Mutations in a minibinder against an Actinomycetes DUF1905 domain-containing protein

Target, a DUF1905 domain-containing protein (possibly a single domain of it): MKFNSVVEPNEPMRGLVVPSTVVENLEQASGAKRPRITVTINGHTWHTRLAIMRGRHLIGFSNANRAATATEVGDEVVIDVDVDESPEVDETPTDVTDALQAEPSAQARFDALTTSQRKQQIRLIDQAKTSETRARRIVKLVETLRG

Starting binder: SRVINVGGVRFVLEAQDENGWLFESEDGSRHIAIQLDEEEDENGNPDVEVFAFVDGDEVELDEFADEIREALKDPEALRRLEKEVYEAALEQHQ

The predicted pose of the binder on its target:
């Protein structure tokens, strides 16, 4: 998904401000409020996570990425942002598979998700620090998919 | 406002709300932001995921989530954790 912005100074987290319409589309595509994303400017792509600061959704835009995109403060750029597809998260965990198999309508909706959407849901589950939190996130996923 | 020393650099608190904290170096050249994302524990109680940005680059701090969640109940406990959390963020950015 593409939007235009002007490069601002890289100070107090003055990253790239993401329009609310783009934020809504990223949430719909991923099922997450702060999804992992891929960002492309001038043919340079990097991976990050959507941030919120002072009521704005932001993409961090470090000096390394400013150099890699050959951008300067004041430049107008086209920013292409998509939900991050992680190739290293390949398989649905067995506990998630078991929970989905117990609810056929949830299984059908999970299978209808895109690869990127499934990977984001699995990442949210895998980020849990305790087995109790993990189990609750699996239950929430199944309930959300069941409708 | 509040100042902490991280990696030998003085940082000033520039923003703090329910989404996290932003500390910026006194000369404005460095910034470290901690992000708090809401989630729920097994009982439906509030829980938090923690991640950070150092100079606009993301770093992961998931191991601090439990400590920060416990400390959210006590502002002084949270302040005592700040330096450790920010030092870890800076180290992971390297």
């Amino acid at each position: 998904m593409k939007f235009n912005s002007v490069v601002e100074p890289n100070e107090p987290m003055r990253g790239l401000v993401v329009p609310s319409t783009v934020v809504e589309n990223l949430e719909q595509a991923s099922g997450a409020k702060r999804p992992r994303i891929t960002v492309t400017i001038n043919g340079h792509t990097w991976h990050t996570r959507l941030a919120i600061m002072r009521g704005r959704h932001l993409i961090g835009f470090s000096n390394a990425n400013r150099a890699a995109t050959a951008t300067e403060v004041g430049d107008e750029v086209v920013i292409d942002v998509d939900v991050d597809e992680s190739p290293e998260v390949d398989e649905t965990p067995t506990d998630v598979t078991d929970a989905l198999q117990a609810e056929p309508s949830a299984q059908a909706r999970f299978d209808a998700l895109t690869t990127s959407q499934r990977k984001q849901q699995i990442r949210l589950i895998d980020q849990a620090k305790t087995s109790e939190t993990r189990a609750r996130r699996i239950v929430k996923l199944v309930e959300t998919l069941r409708g | 406002s509040r100042v902490i020393n991280v990696g030998g650099v003085r940082f000033v608190l520039e923003a703090q709300d329910e989404n996290g904290w932003l500390f910026e170096s006194e000369d404005g050249s460095r910034h470290i932001a901690i992000q708090l994302d809401e989630e729920e524990d097994e009982n439906g109680n509030p829980d938090v995921e923690v991640f950070a940005f150092v100079d606009g680059d993301e770093v992961e701090l998931d191991e601090f989530a439990d400590e920060i969640r416990e400390a959210l109940k006590d502002p002084e406990a949270l302040r005592r954790l700040e330096k450790e959390v920010y030092e870890a963020a800076l180290e992971q950015h390297q």

All structures here are computer models, and every effect on binding is predicted from them rather than measured.

The binder with G56V/D66G is predicted to bind the target far less avidly than the starting template. Binder loop residue G56 grazes target G60, F61 and S62, whereas valine reaches only S62, and position 66 makes no stable contact in either form. The binder shifts, and its D37 loses a salt bridge to target R34. Valine may strain the loop, or glycine may loosen the first helix.

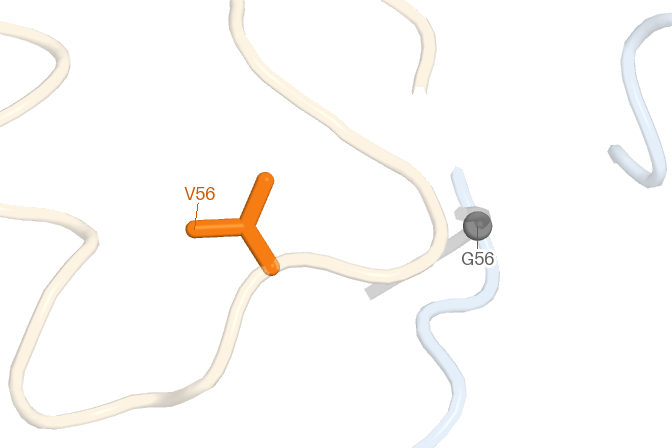
G56V, with the old side chain gray and the new one orange; target residues, blue in other close-ups, are too distant to be drawn. Each close-up shows one of several predicted models, with close polar atoms joined by dashes; the description keeps to bonds found in a majority of the models.

Of the template and the D17Q variant, the better predicted binder is the template. Glutamine turns a glancing loop contact with target R54 into packing and a hydrogen bond to its backbone. However, the binder moves and gives up packing against target P12, R34 and I52, which may outweigh the local gain.

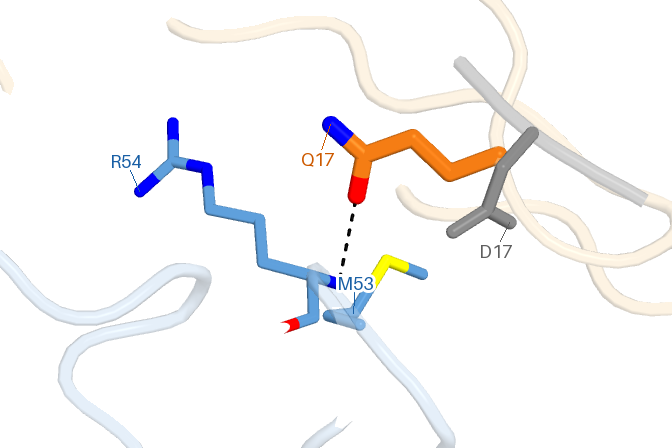
D17Q beside target M53 and R54.

Given E24Y, predicted binding drops. Both side chains rest against target P12 from the binder's third strand. The pose changes, but the contacts do not explain the loss.

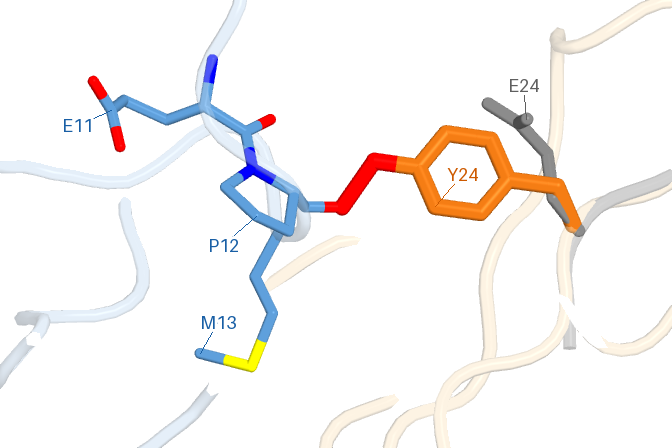
E24Y with target E11, P12 and M13.

For L36R/E39Y, the prediction is essentially unchanged binding, and the template is retained. Binder position 36 hydrogen-bonds to target R34 through its backbone, a bond that arginine preserves, while Y39 only brushes target S116. New hydrogen bonds to target R14, T115 and S116 may offset losses that include the salt bridge from binder D37.

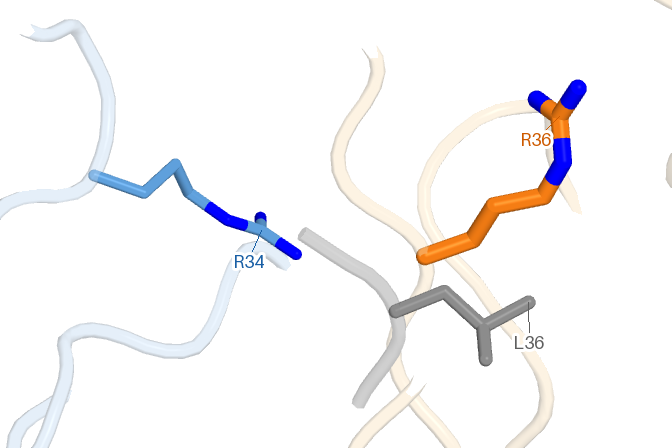
L36R beside target R34.

The binder with E24F/Q35G is expected to bind far less avidly than the template and cannot be reliably placed on the target. In the template, E24 meets target P12, and Q35 lies against target A51 while hydrogen-bonding to target R34 and the I52 backbone. Glycine removes that side chain and may weaken the strand, although its effect cannot be separated from that of E24F.

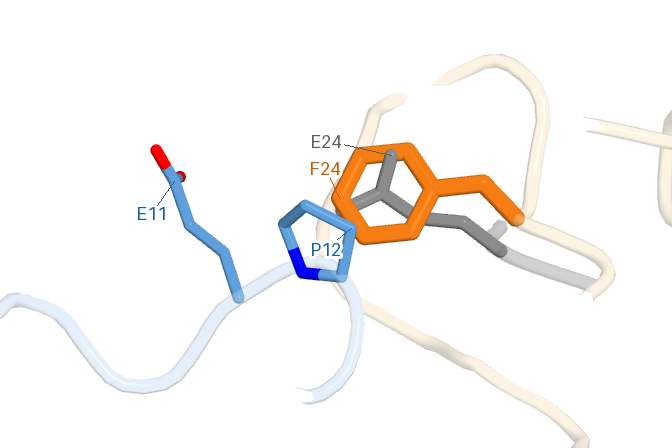
E24F overlaid on the template pose, with target E11 and P12.

Between the template and the F64T variant, the prediction favors the variant, which becomes the template. Binder F64 has no lasting contact, whereas T64 packs against Q117 in a target helix. The binder repositions, with its D47 hydrogen-bonding to target S116 and its E49 pairing with target R123. The smaller, polar loop residue may let it settle against this polar helix.

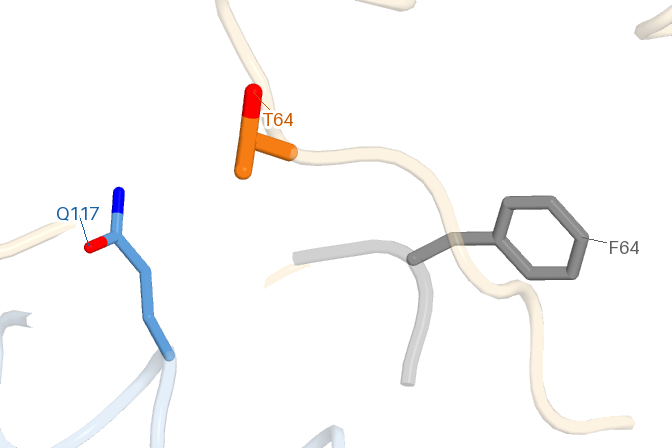
F64T beside target Q117.

With N19L/Q35W, modelled binding falls sharply, and no dependable pose emerges. The template's N19 lies against target I52, which its Q35 also engages. Tryptophan may be too bulky here and is unlikely to reproduce glutamine's hydrogen bonds, but N19L could also contribute.

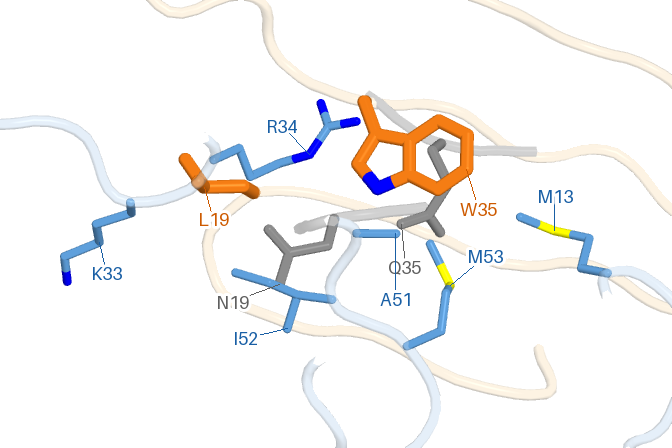
Q35W and N19L with target M13, K33, R34, A51, I52 and M53.

N19I/V50A/F53A likely means much worse binding, and the binder's placement becomes uncertain. In the template, N19 contacts target I52, V50 skims target Q120 and R123, and F53 covers target M13 and A51. Removing the aromatic ring from that nonpolar patch is a plausible cause, though not an isolated one.

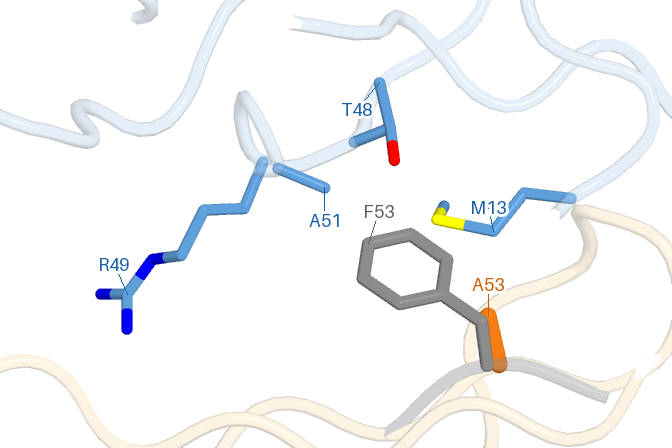
F53A with target M13, T48, R49 and A51.

The binder with E39P is predicted to bind far less avidly than the template. Neither residue holds a target contact, yet the binder shifts and trades packing at its L22, H31 and D37 for other contacts. Proline lacks a backbone NH and probably distorts the fourth strand, which would fit the earlier tolerance of tyrosine here.

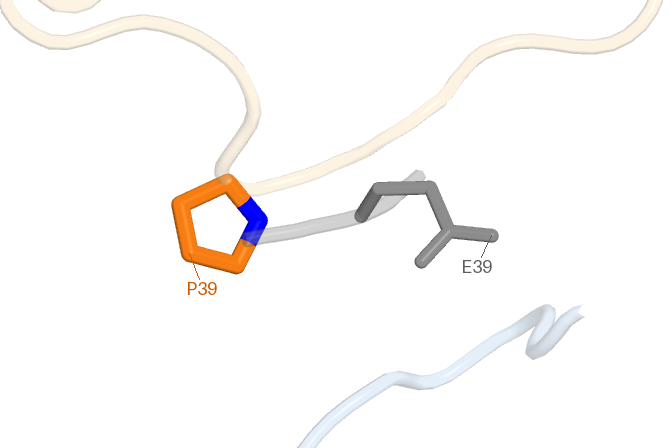
E39P, with no target residue near enough to draw.

Of the template and the L36E/V48A variant, neither is predicted to bind better, so the template stays. Binder E36 keeps the backbone hydrogen bond to target R34, and A48, like valine, only grazes target S116. Binder position 36 has now accepted either charge, suggesting that its side chain matters little.

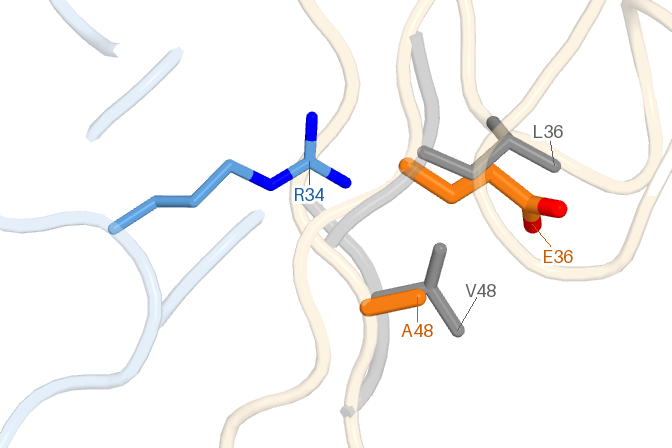
L36E and V48A with target R34.

Given H31Y/F53L/E60D, computed binding drops steeply, leaving no trustworthy pose. The template's H31 sits against target P12 and M13, and its F53 against target M13 and A51. Its E60 pairs with target R123 and lies along target L124 and Q127. Each mutation changes shape or reach at an established contact, and any could be responsible.

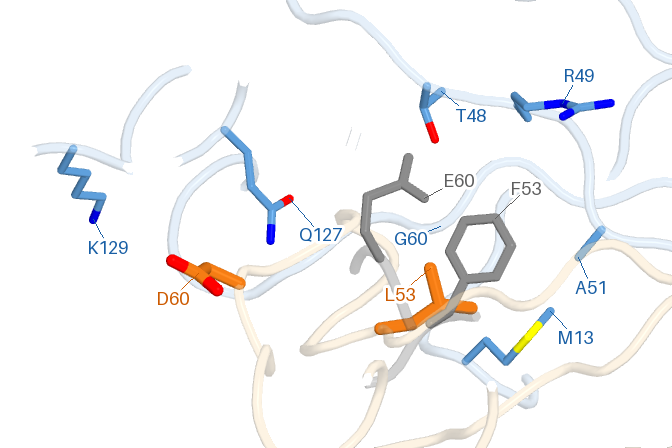
E60D and F53L overlaid on the template pose, with target M13, T48, R49, A51, G60, Q127 and K129.

For D47Y/G56T/E58S, the forecast is far worse binding, again without a reliable pose. The variant removes binder D47, which hydrogen-bonds to target T114 and S116, and binder E58, which forms a salt bridge with target R36. Losing these carboxylates may be costly, and threonine, like valine earlier, may fit poorly in place of the loop glycine.

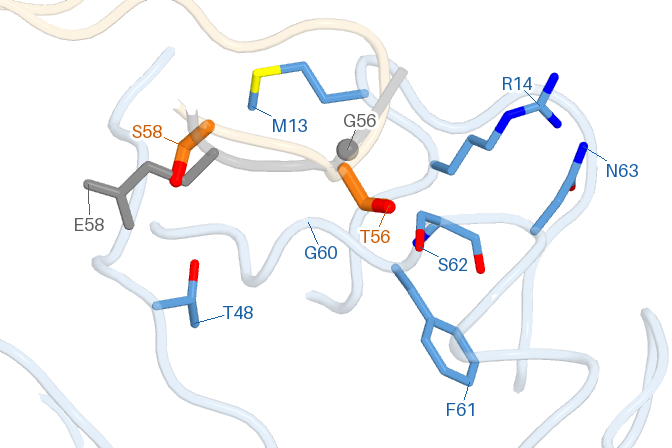
G56T and E58S overlaid on the template pose, with target M13, R14, T48, G60, F61, S62 and N63.

The binder with V48N/F51Y is expected to bind about as avidly as the template and is not carried forward. Binder Y51 still lies against target R49, but exchanges packing on target R34 for a hydrogen bond to the target L50 backbone. Binder positions 48 and 64 lose their contacts, so gains and losses appear to cancel.

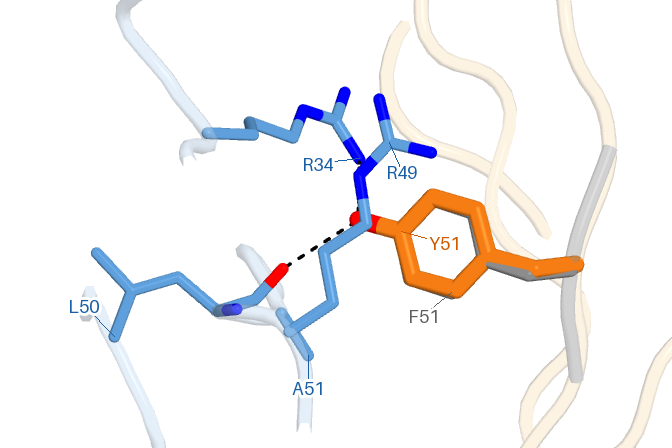
F51Y with target R34, R49, L50 and A51.

Of the template and the A15E/E49D variant, the better predicted binder is the variant, and both mutations are kept. Binder E15 retains alanine's packing against target R54 and adds a hydrogen bond to its backbone. The shorter D49 preserves salt bridges to target R49 and R123. Elsewhere, binder E24, A33 and E39 gain contacts with target R54, M53 and S116, respectively. The fit seems closer overall, though neither mutation can be credited alone.

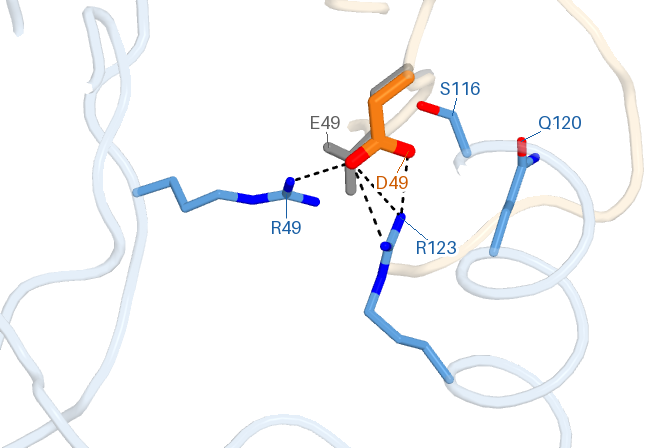
E49D with target R49, S116, Q120 and R123.

With H31S/T64Y, predicted binding declines greatly. Binder H31 packs against target P12 and M13 and hydrogen-bonds to the M13 backbone, whereas serine scarcely reaches M13. Binder Y64 loses threonine's contact with target Q117, echoing the original phenylalanine. The pose shifts, and both losses may contribute.

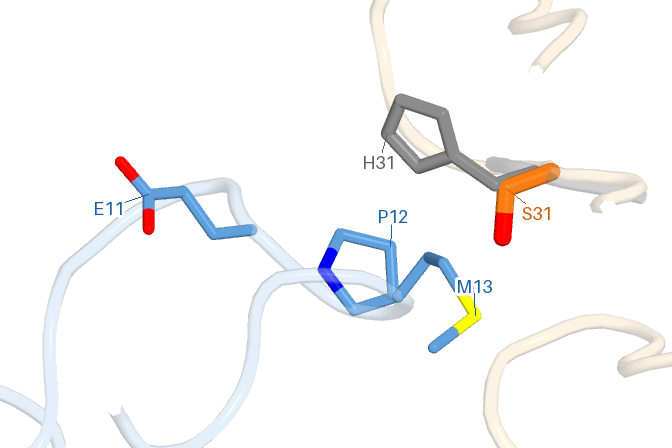
H31S with target E11, P12 and M13.

E14V/V59I/D62E likely gives better binding, and this variant becomes the template. Binder V14 only brushes target R54, and I59, like the valine before it, skims target Q127. Binder E62 keeps its backbone hydrogen bond to target Q121, but trades side-chain contacts with target Q121 and L124 for a salt bridge to target K140. Glutamate's longer reach may explain the gain, although it is not tested alone.

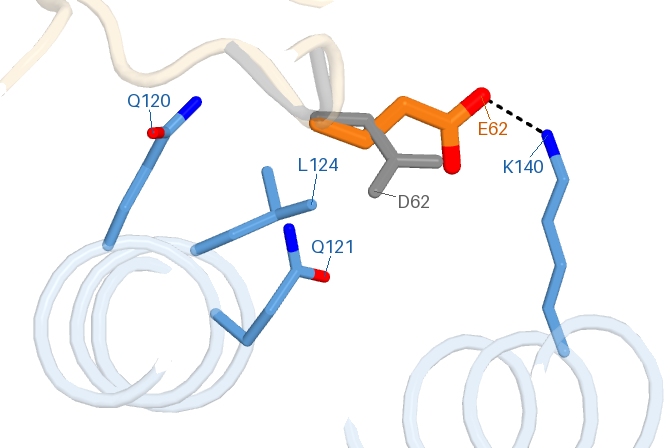
D62E with target Q120, Q121, L124 and K140.

The binder with E60R is predicted to bind far less avidly than the template. Binder E60 forms salt bridges with target R36, R49 and R123. Arginine abolishes them and puts a positive charge near target R36 and R123, probably turning attraction into repulsion.

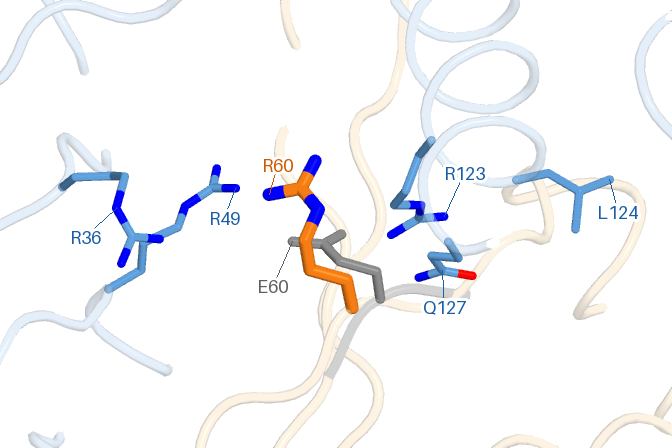
E60R with target R36, R49, R123, L124 and Q127.

Between the template and the L61D variant, the prediction favors the template by a wide margin. The backbone of binder L61 hydrogen-bonds to target Q120, whereas D61 holds no contact, and hydrogen bonds from binder H31, E39 and D47 are also lost. Leucine may support the loop's shape in a way that a short, charged side chain cannot.

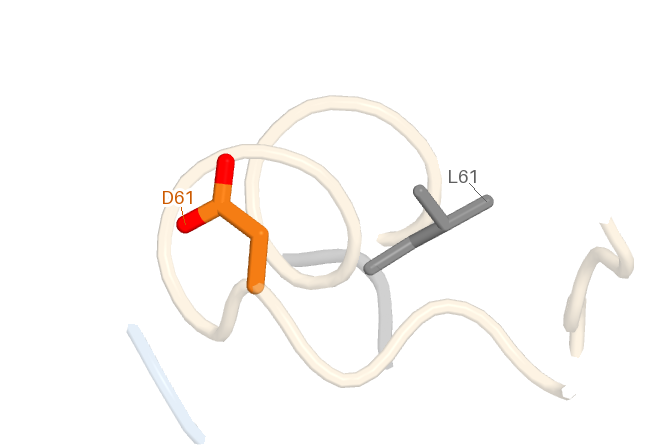
L61D, with no target residue within drawing distance.

The best design overall carries E14V/A15E/E49D/V59I/D62E/F64T. Its interface is modelled with confidence, and it is predicted to bind far better than the starting binder.

Final binder: SRVINVGGVRFVLVEQDENGWLFESEDGSRHIAIQLDEEEDENGNPDVDVFAFVDGDEIELEETADEIREALKDPEALRRLEKEVYEAALEQHQ

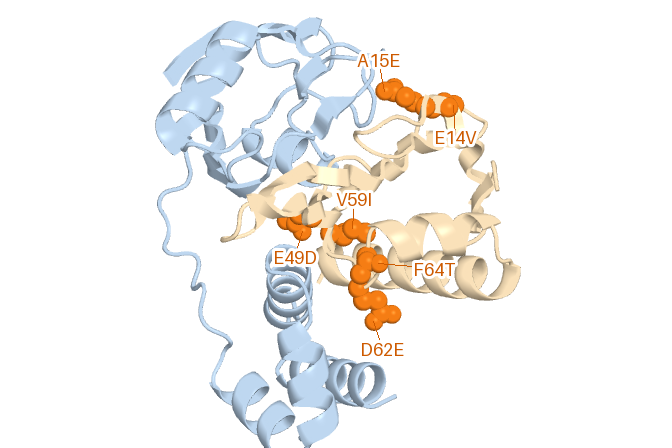
The final complex, with the target pale blue, the binder pale orange and side chains that differ from the start as orange spheres.

The predictions favor a binder that presents acidic side chains to this target's basic surface. Binder D49, E58 and E60 engage the cluster of target R36, R49 and R123, with the clearest evidence for E60. Binder E15, D37 and E62 pair with target R54, R34 and K140, respectively. Around these charges, the favored designs keep the rings of binder H31 and F53 against target M13, and hydrogen-bonding side chains at binder Q35 and D47, although these positions change only in combined variants. At binder position 64, a small threonine facing target Q117 is preferred to an aromatic residue.

Binder positions 36 and 48 appear tolerant. The predictions disfavor a positive charge at binder position 60, tyrosine at 24, proline at 39, aspartate at 61 and possibly branched replacements for G56. An added contact is not enough by itself, since it can come at the expense of the fit elsewhere.